Designing a minibinder against a YlzJ-like protein

How does a small protein grip a surface crowded with carboxylates? Aspartate and glutamate side chains are comfortable in water, and any partner that covers them has to repay the hydration they lose. That is the problem posed by our target, a YlzJ-like protein from Erysipelotrichales.

Here is the target sequence: MRYKIVEILEPDFGCEGRPDGYVQVDDVVVEDPLGTRHILKMEDAKLYELELDVGSYLEIEKVDD

We start from this helical minibinder of 88 residues: SMYQEYKRAANALMRKMAKRVREENRDMPEVKSLMVRVRATNSDNEKERLLEELIRMLERVDSPDARIFVAMARAELAMLREKMRMMQ

In silico complex, binder last:
Amino acid sequence: MRYKIVEILEPDFGCEGRPDGYVQVDDVVVEDPLGTRHILKMEDAKLYELELDVGSYLEIEKVDD
Amino acid sequence: SMYQEYKRAANALMRKMAKRVREENRDMPEVKSLMVRVRATNSDNEKERLLEELIRMLERVDSPDARIFVAMARAELAMLREKMRMMQ
């Protein structure tokens, strides 16, 4: 299915920053062709590697929830 | 908080720059690589070096978006450096 990214929500690590060895994972809010929204967990650095932003489309298998 | 909103805007601009550099100028794959490493690193020293290099590369881009990104990256670099001094 083709999902549209409508929002990217990043965690807040506060003043101490991200712990050593921690991989930041973002909540990527997507919208399916029927207009239903889902939240996908994606590594933050992956978004840049795949050049994804709000408004990008993802072609993936159906997300159950 | 205003700090969180500033960070969200800077991160959104970083994603935009990664995409736009590929679309307009395919001869700077190192910019994308640097952005990915900045997002992935847990080392303040490495992040400082990567931000410095990213700024040097983007300062040569004659683009309003690149100028805005450089200004925001310089502010982030300054905050990082102050954090590093306070933790010595």
């Amino acid at each position: 299915m083709r999902y549209k990214i409508v929002e990217i929500l990043e965690p807040d690590f506060g003043c101490e920053g991200r712990p050593d060895g921690y991989v930041q994972v973002d909540d990527v809010v997507v919208e399916d062709p029927l207009g239903t929204r889902h939240i996908l967990k994606m590594e933050d650095a992956k978004l840049y590697e795949l050049e994804l932003d709000v408004g990008s489309y993802l072609e993936i298998e159906k997300v159950d929830d | 908080s205003m700090y969180q909103e500033y960070k969200r805007a800077a991160n959104a601009l970083m994603r935009k720059m990664a995409k736009r550099v590929r679309e307009e100028n395919r001869d700077m794959p190192e910019v994308k690589s640097l952005m990915v490493r900045v997002r992935a690193t847990n080392s303040d020293n490495e992040k400082e070096r990567l931000l410095e290099e990213l700024i040097r590369m983007l300062e040569r881009v004659d683009s309003p978006d690149a100028r805005i990104f450089v200004a925001m990256a310089r502010a982030e670099l300054a905050m990082l450096r102050e954090k590093m001094r306070m933790m010595q």

Every structure and every change in binding here comes from computation, and none from measurement. Each trial makes one substitution in the parent sequence, meaning the best design so far, and only improvements are carried forward.

We begin with Pro64Val, and its predicted consequence for complex formation is a large gain. The starting design cannot be placed reliably on the target, whereas this variant can. Yet Val64, in the binder's fourth helix, has no lasting contact with the target. Proline lacks the backbone hydrogen that helices use for hydrogen bonding, so replacing it may help through the binder's own fold. This variant becomes the parent sequence.

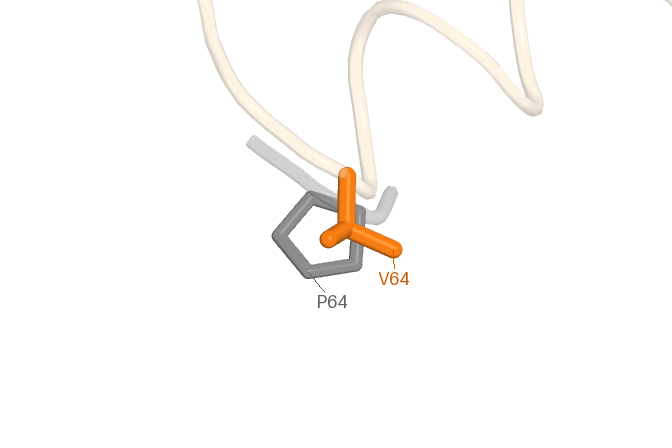
Pro64Val, with the old side chain gray and the new one orange; target residues, blue in other close-ups, are too distant to appear. Here and below, any dashes link polar atoms that lie close in one sampled model; a bond that most other predictions lack is treated as absent in the text.

In the Lys16Arg variant, predicted recognition of the target is poorer than in the parent sequence. This first-helix lysine only grazes target Asp53. Arginine forms a salt bridge there, and binder Arg15 also settles against Asp53, but binder Arg8 leaves target Leu9. A new ion pair apparently need not repay the adjustments around it.

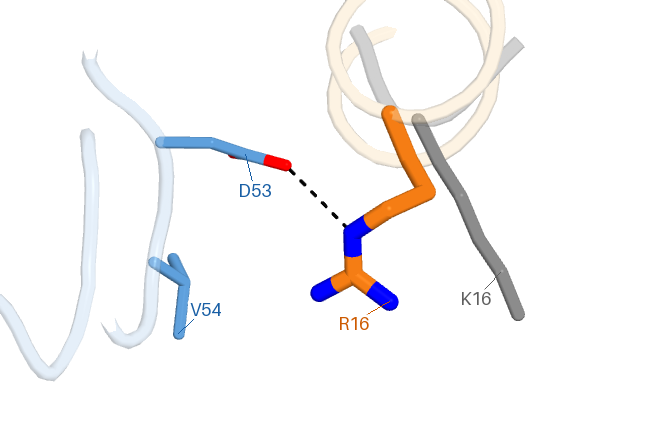
Lys16Arg beside target Asp53 and Val54.

So here's the deal with Arg15Lys: it is expected to bind far worse. From the first helix, binder Arg15 rests against target Ile8 and Tyr48 and forms salt bridges with Glu10, Asp26 and Asp44. With lysine, no dependable complex emerges. The charge is unchanged, so the site probably needs arginine's flat guanidinium group, which donates hydrogen bonds in several directions.

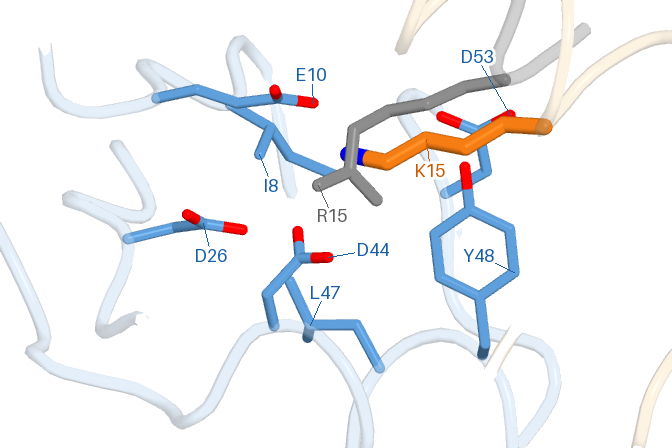
Arg15Lys laid onto the earlier design's pose, among target Ile8, Glu10, Asp26, Asp44 and Tyr48.

Here is the call for Asn11His: predicted binding is roughly flat. Both side chains lie against target Glu10 from the first helix, suggesting room for either a small amide or a polar ring. We keep asparagine.

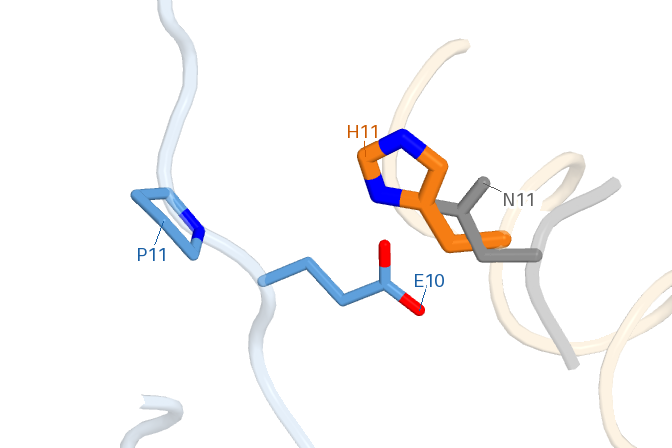
Asn11His with target Glu10 and Pro11.

The computed effect of Lys47Gln on affinity is strongly detrimental. Neither residue at this third-helix position holds on to the target, so local contacts offer no explanation. Elsewhere, binder Asn11 gains hydrogen bonds to target Glu10 and Tyr48, and binder Met14 meets that tyrosine. However, binder Arg8 leaves target Leu9, and binder Arg15 loses its salt bridges to target Asp26 and Asp44, which may be the greater cost.

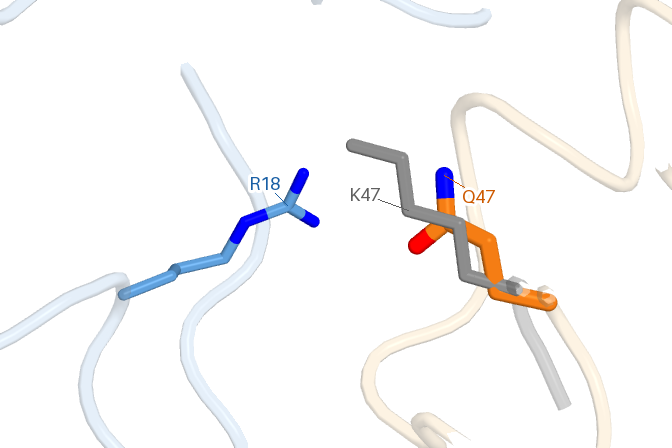
Lys47Gln with target Arg18.

Tyr3Phe is worth a look, because it greatly impairs modelled binding. Near the start of the first helix, tyrosine brushes target Asp12, while phenylalanine, lacking the hydroxyl, sits against target Cys15. Binder Gln4 and Asn11 gain hydrogen bonds, but again binder Arg8 loses target Leu9 and binder Arg15 loses target Asp26 and Asp44. The interface seems to shift at the expense of those arginines.

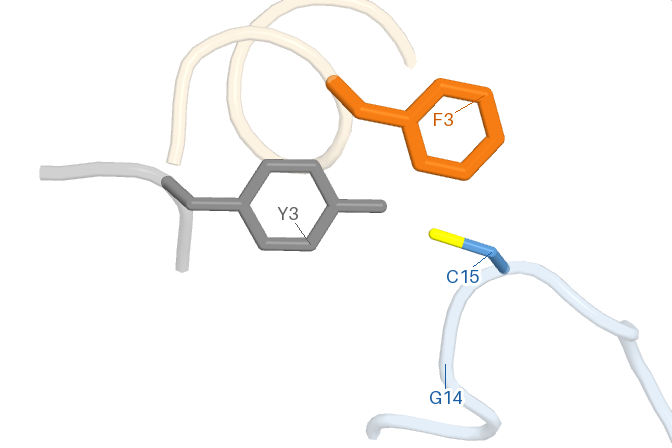
Tyr3Phe near target Gly14 and Cys15, with the old binder laid onto the new pose.

For Met28Tyr, the predicted consequence is a large loss of binding. Methionine in this binder loop has no persistent target partner, and tyrosine only just reaches target Glu51. Binder Gln4 and Asn11 pick up contacts, while the same Arg8 packing and Arg15 salt bridges disappear. The harm from the bulky ring therefore looks indirect.

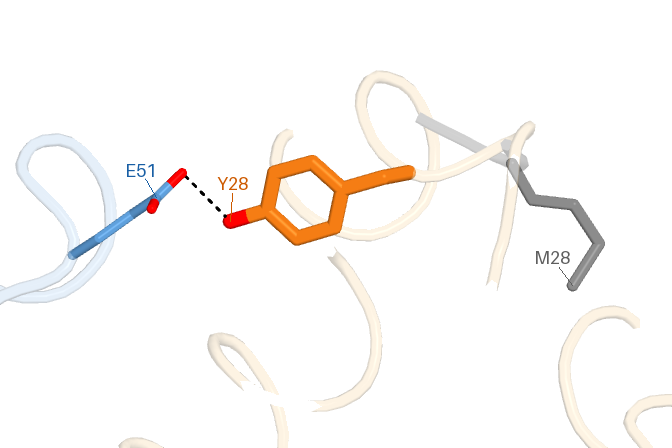
Met28Tyr beside target Glu51.

With Val36Asn, computed recognition falls below that of the parent sequence. Valine, on the second helix, nestles against target Tyr48 and Glu49, and asparagine keeps only Glu49. Binder Arg26 also loses its salt bridge to target Glu51, and binder Lys32 its packing against Glu49, although binder Asn11 gains a hydrogen bond to target Glu10. A polar amide is plausibly a poorer neighbour for the aromatic ring than valine's methyl groups.

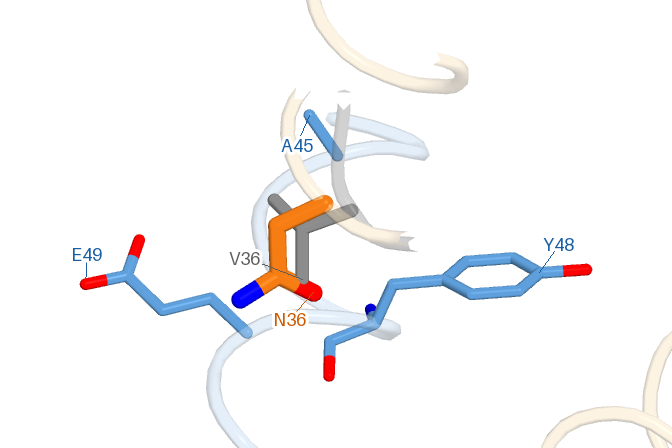
Val36Asn with target Ala45, Tyr48 and Glu49.

The story with Met17Ile is that it is expected to bind about as well as the parent sequence. Neither side chain engages the target steadily from this first-helix position, and exchanging one hydrophobic residue for another seems tolerated. Methionine stays.

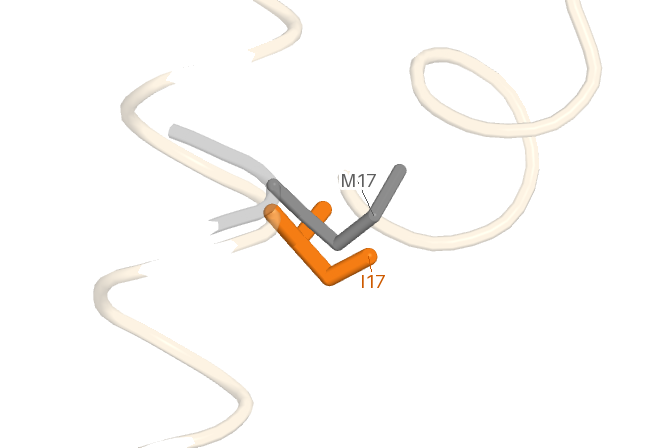
Met17Ile, with no target residue near enough to draw.

The call for Lys32Gly is that predicted binding stays about level. This second-helix lysine lies against target Glu49 and Glu51, hydrogen bonding to the backbone of the former and pairing with the charge of the latter. Glycine gives all that up. Meanwhile, binder Arg15 meets target Asp53, and binder Ala18 and Arg22 gain contacts with target Tyr48. Those may compensate, or the lysine's contacts may simply be worth little. We retain lysine.

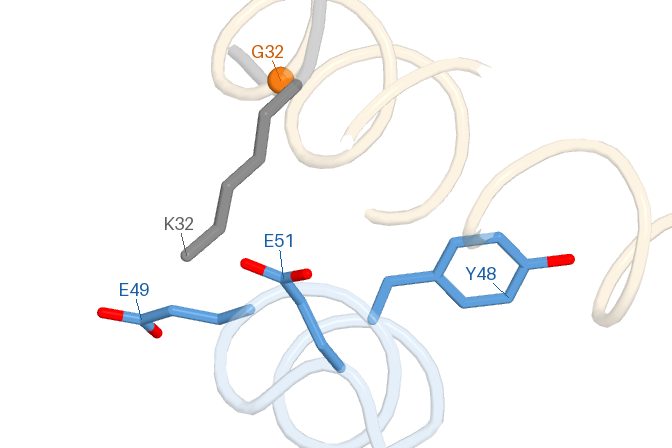
Lys32Gly with target Tyr48, Glu49 and Glu51.

The expected effect of Arg22Lys on affinity is severely detrimental. Arginine reaches from the first helix to touch target Glu51 and form a salt bridge, while the shorter lysine finds no stable partner. Despite new contacts from binder Asn11, Met14 and Arg15, the binder loses its Arg8 packing and its Arg15 bridges to target Asp26 and Asp44. Arginine's reach may help keep the whole helix seated.

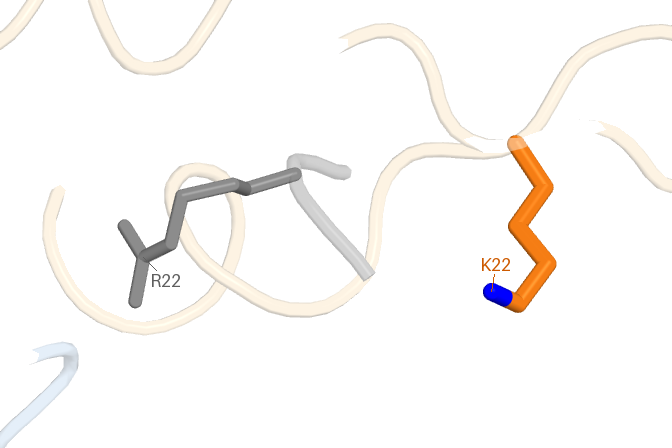
Arg22Lys, with the old binder laid onto the new pose and no target residue close enough to show.

Arg15Leu deserves a look, because it sharply weakens predicted binding. Leucine could in principle suit target Ile8 and Tyr48, but it offers nothing to the carboxylates of target Glu10, Asp26 and Asp44. The variant has no reliable placement, suggesting that hydrophobic bulk cannot stand in for arginine here.

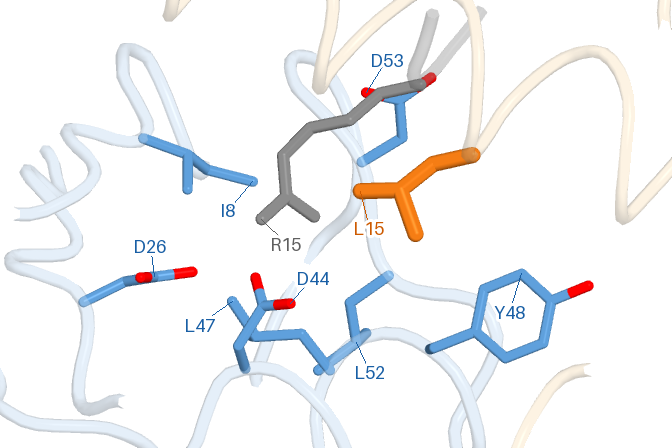
Arg15Leu among target Ile8, Asp26, Asp44 and Tyr48.

For Lys16Asn, the computed consequence for complex formation is a large loss. Both residues merely skim target Asp53, and binder Arg15 gains a contact with it, so the contacts do not explain the drop. Lost charge or asparagine's poor fit in helices could contribute. Arginine also falls short here, though, so positive charge alone is evidently insufficient.

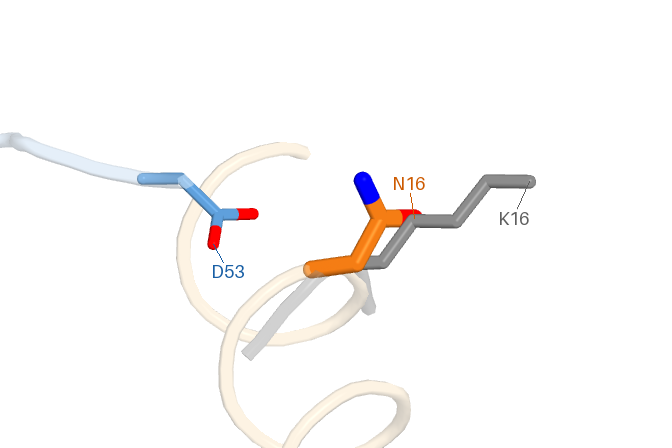
Lys16Asn beside target Asp53.

In the Arg39Glu variant, predicted recognition is far poorer than in the parent sequence. From the second helix, binder Arg39 forms salt bridges with target Glu10 and Asp44 and leans on Ala45 and Tyr48. With glutamate, no convincing bound arrangement remains. The likely cause is the loss of those bridges, perhaps compounded by repulsion between like charges.

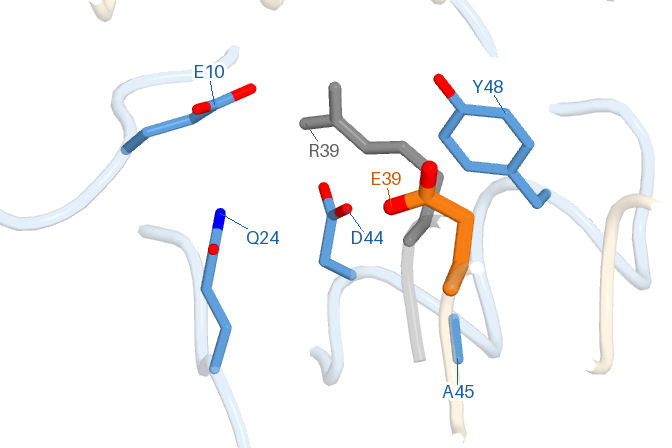
Arg39Glu with target Glu10, Gln24, Asp44, Ala45 and Tyr48.

Here's the deal with Met14Tyr: it is predicted to bind the target better. On the first helix, methionine makes only glancing contact with target Tyr48, whereas tyrosine packs against it, plausibly because a ring presents a broader, more rigid surface. Binder Arg8 also gains a salt bridge to target Glu7, and target Asp53 gains packing from binder Lys19 and a salt bridge from binder Arg22. This variant becomes the parent sequence.

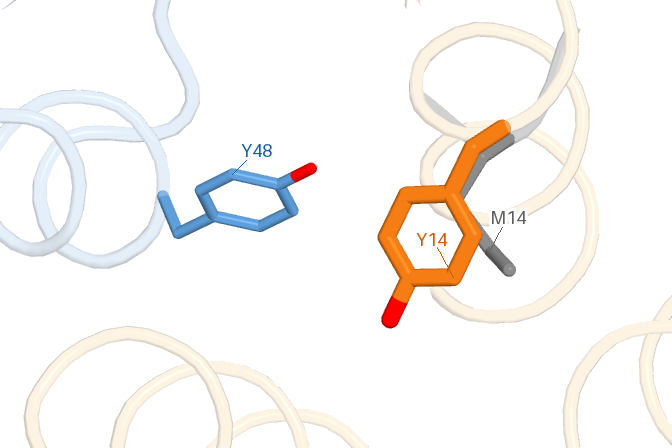
Met14Tyr beside target Tyr48.

The call for Arg15Phe is that modelled binding is far down. The arginine's packing with target Ile8 and Tyr48 and its bridges to Glu10, Asp26 and Asp44 give way to a complex too uncertain to describe. Phenylalanine is flat but uncharged, and lysine is charged but not flat, so this site seems to need the guanidinium's combination of shape, charge and hydrogen bonding.

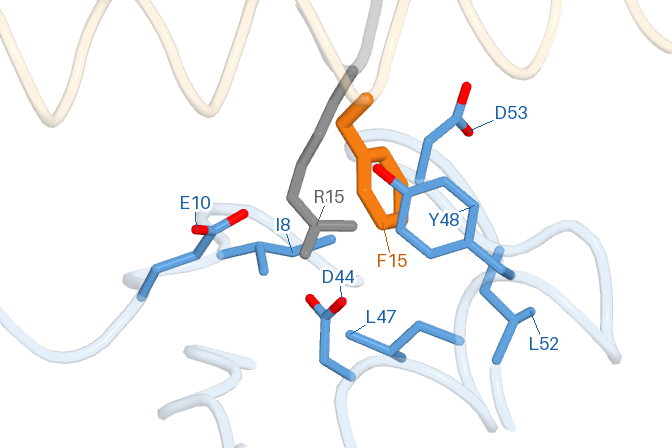
Arg15Phe among target Ile8, Glu10, Asp44 and Tyr48.

For Ala40Glu, essentially no effect on affinity is expected. Alanine on the second helix scarcely reaches target Ala45, and the longer glutamate rests against it. Added negative charge thus seems tolerable here, although the closer contact brings no clear benefit. Alanine stays.

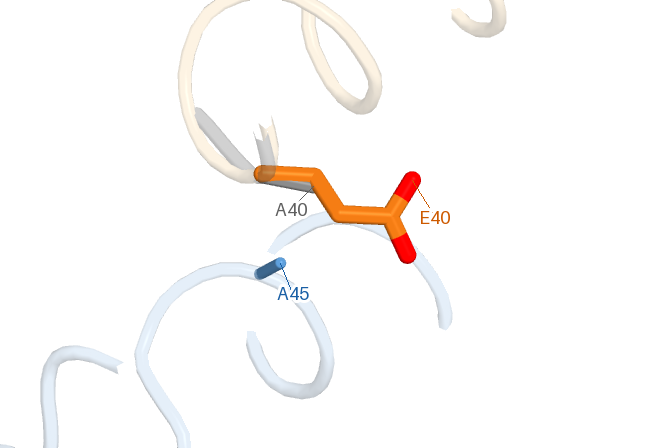
Ala40Glu beside target Ala45.

Arg8Lys is worth a look, because it hardly moves predicted binding. Either residue, from the first helix, forms a salt bridge with target Glu7 and lies along target Leu9. A positive charge on a long, flexible stem appears sufficient at this position. The parent sequence keeps arginine.

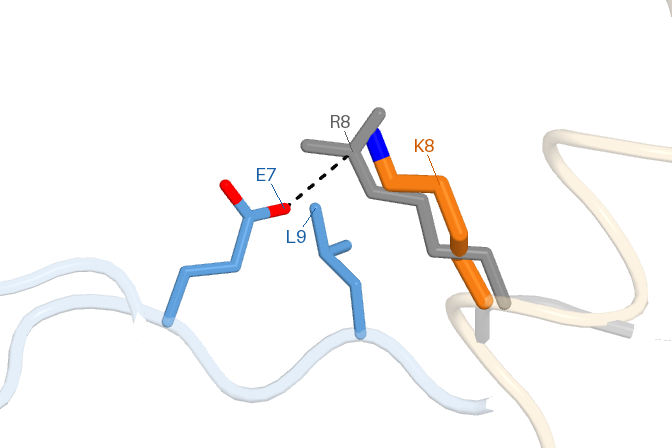
Arg8Lys with target Glu7 and Leu9.

For Arg39Phe, the predicted consequence for complex formation is a large loss. A ring might suit target Ala45 and Tyr48, which the arginine touches, but it cannot replace the salt bridges to target Glu10 and Asp44. As with glutamate, the binder finds no well-defined position on the target, which points to those bridges as the missing ingredient.

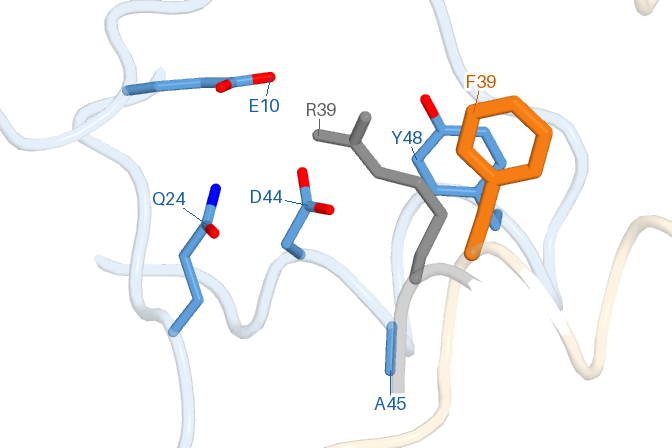
Arg39Phe with target Glu10, Gln24, Asp44, Ala45 and Tyr48.

The best design overall carries Pro64Val and Met14Tyr. Its interface is modelled with confidence, and it is predicted to bind far better than the starting design.

Here is its sequence: SMYQEYKRAANALYRKMAKRVREENRDMPEVKSLMVRVRATNSDNEKERLLEELIRMLERVDSVDARIFVAMARAELAMLREKMRMMQ

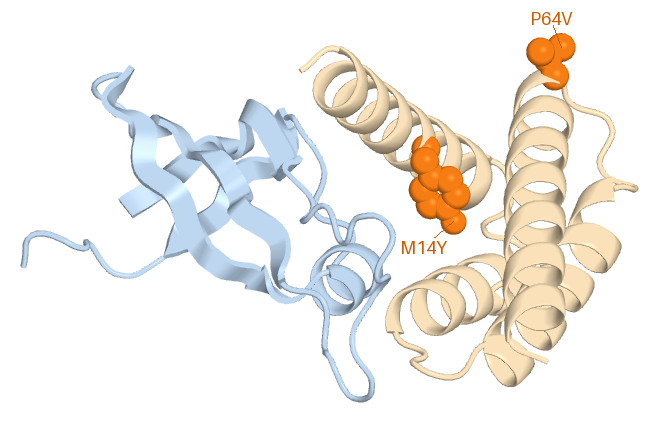
The whole final complex, with the target pale blue, the binder pale orange, and the side chains introduced by Pro64Val and Met14Tyr as orange spheres.

So what does this target want from a binder? The predictions favor well-placed arginines facing its carboxylates, with nonpolar packing around its Tyr48. Binder Arg15 serves target Glu10, Asp26 and Asp44, binder Arg39 serves Glu10 and Asp44, and binder Arg22 serves Glu51 and Asp53. Against target Tyr48, they favor tyrosine at binder position 14 and valine at 36. Binder position 8 accepts lysine or arginine, position 16 does best with lysine among the residues tried, and position 64, away from the interface, prefers valine to proline. Binder positions 11, 17, 32 and 40 each tolerate the one alternative tried.

The predictions argue against replacing binder Arg15 or Arg22 even with lysine, removing the positive charge at 39, or putting a polar amide at 36. They also warn against Tyr3Phe, Met28Tyr and Lys47Gln, peripheral substitutions that each come with binder Arg15 parting from target Asp26 and Asp44. On this surface, they favor preserving those salt bridges over collecting new contacts at the edges.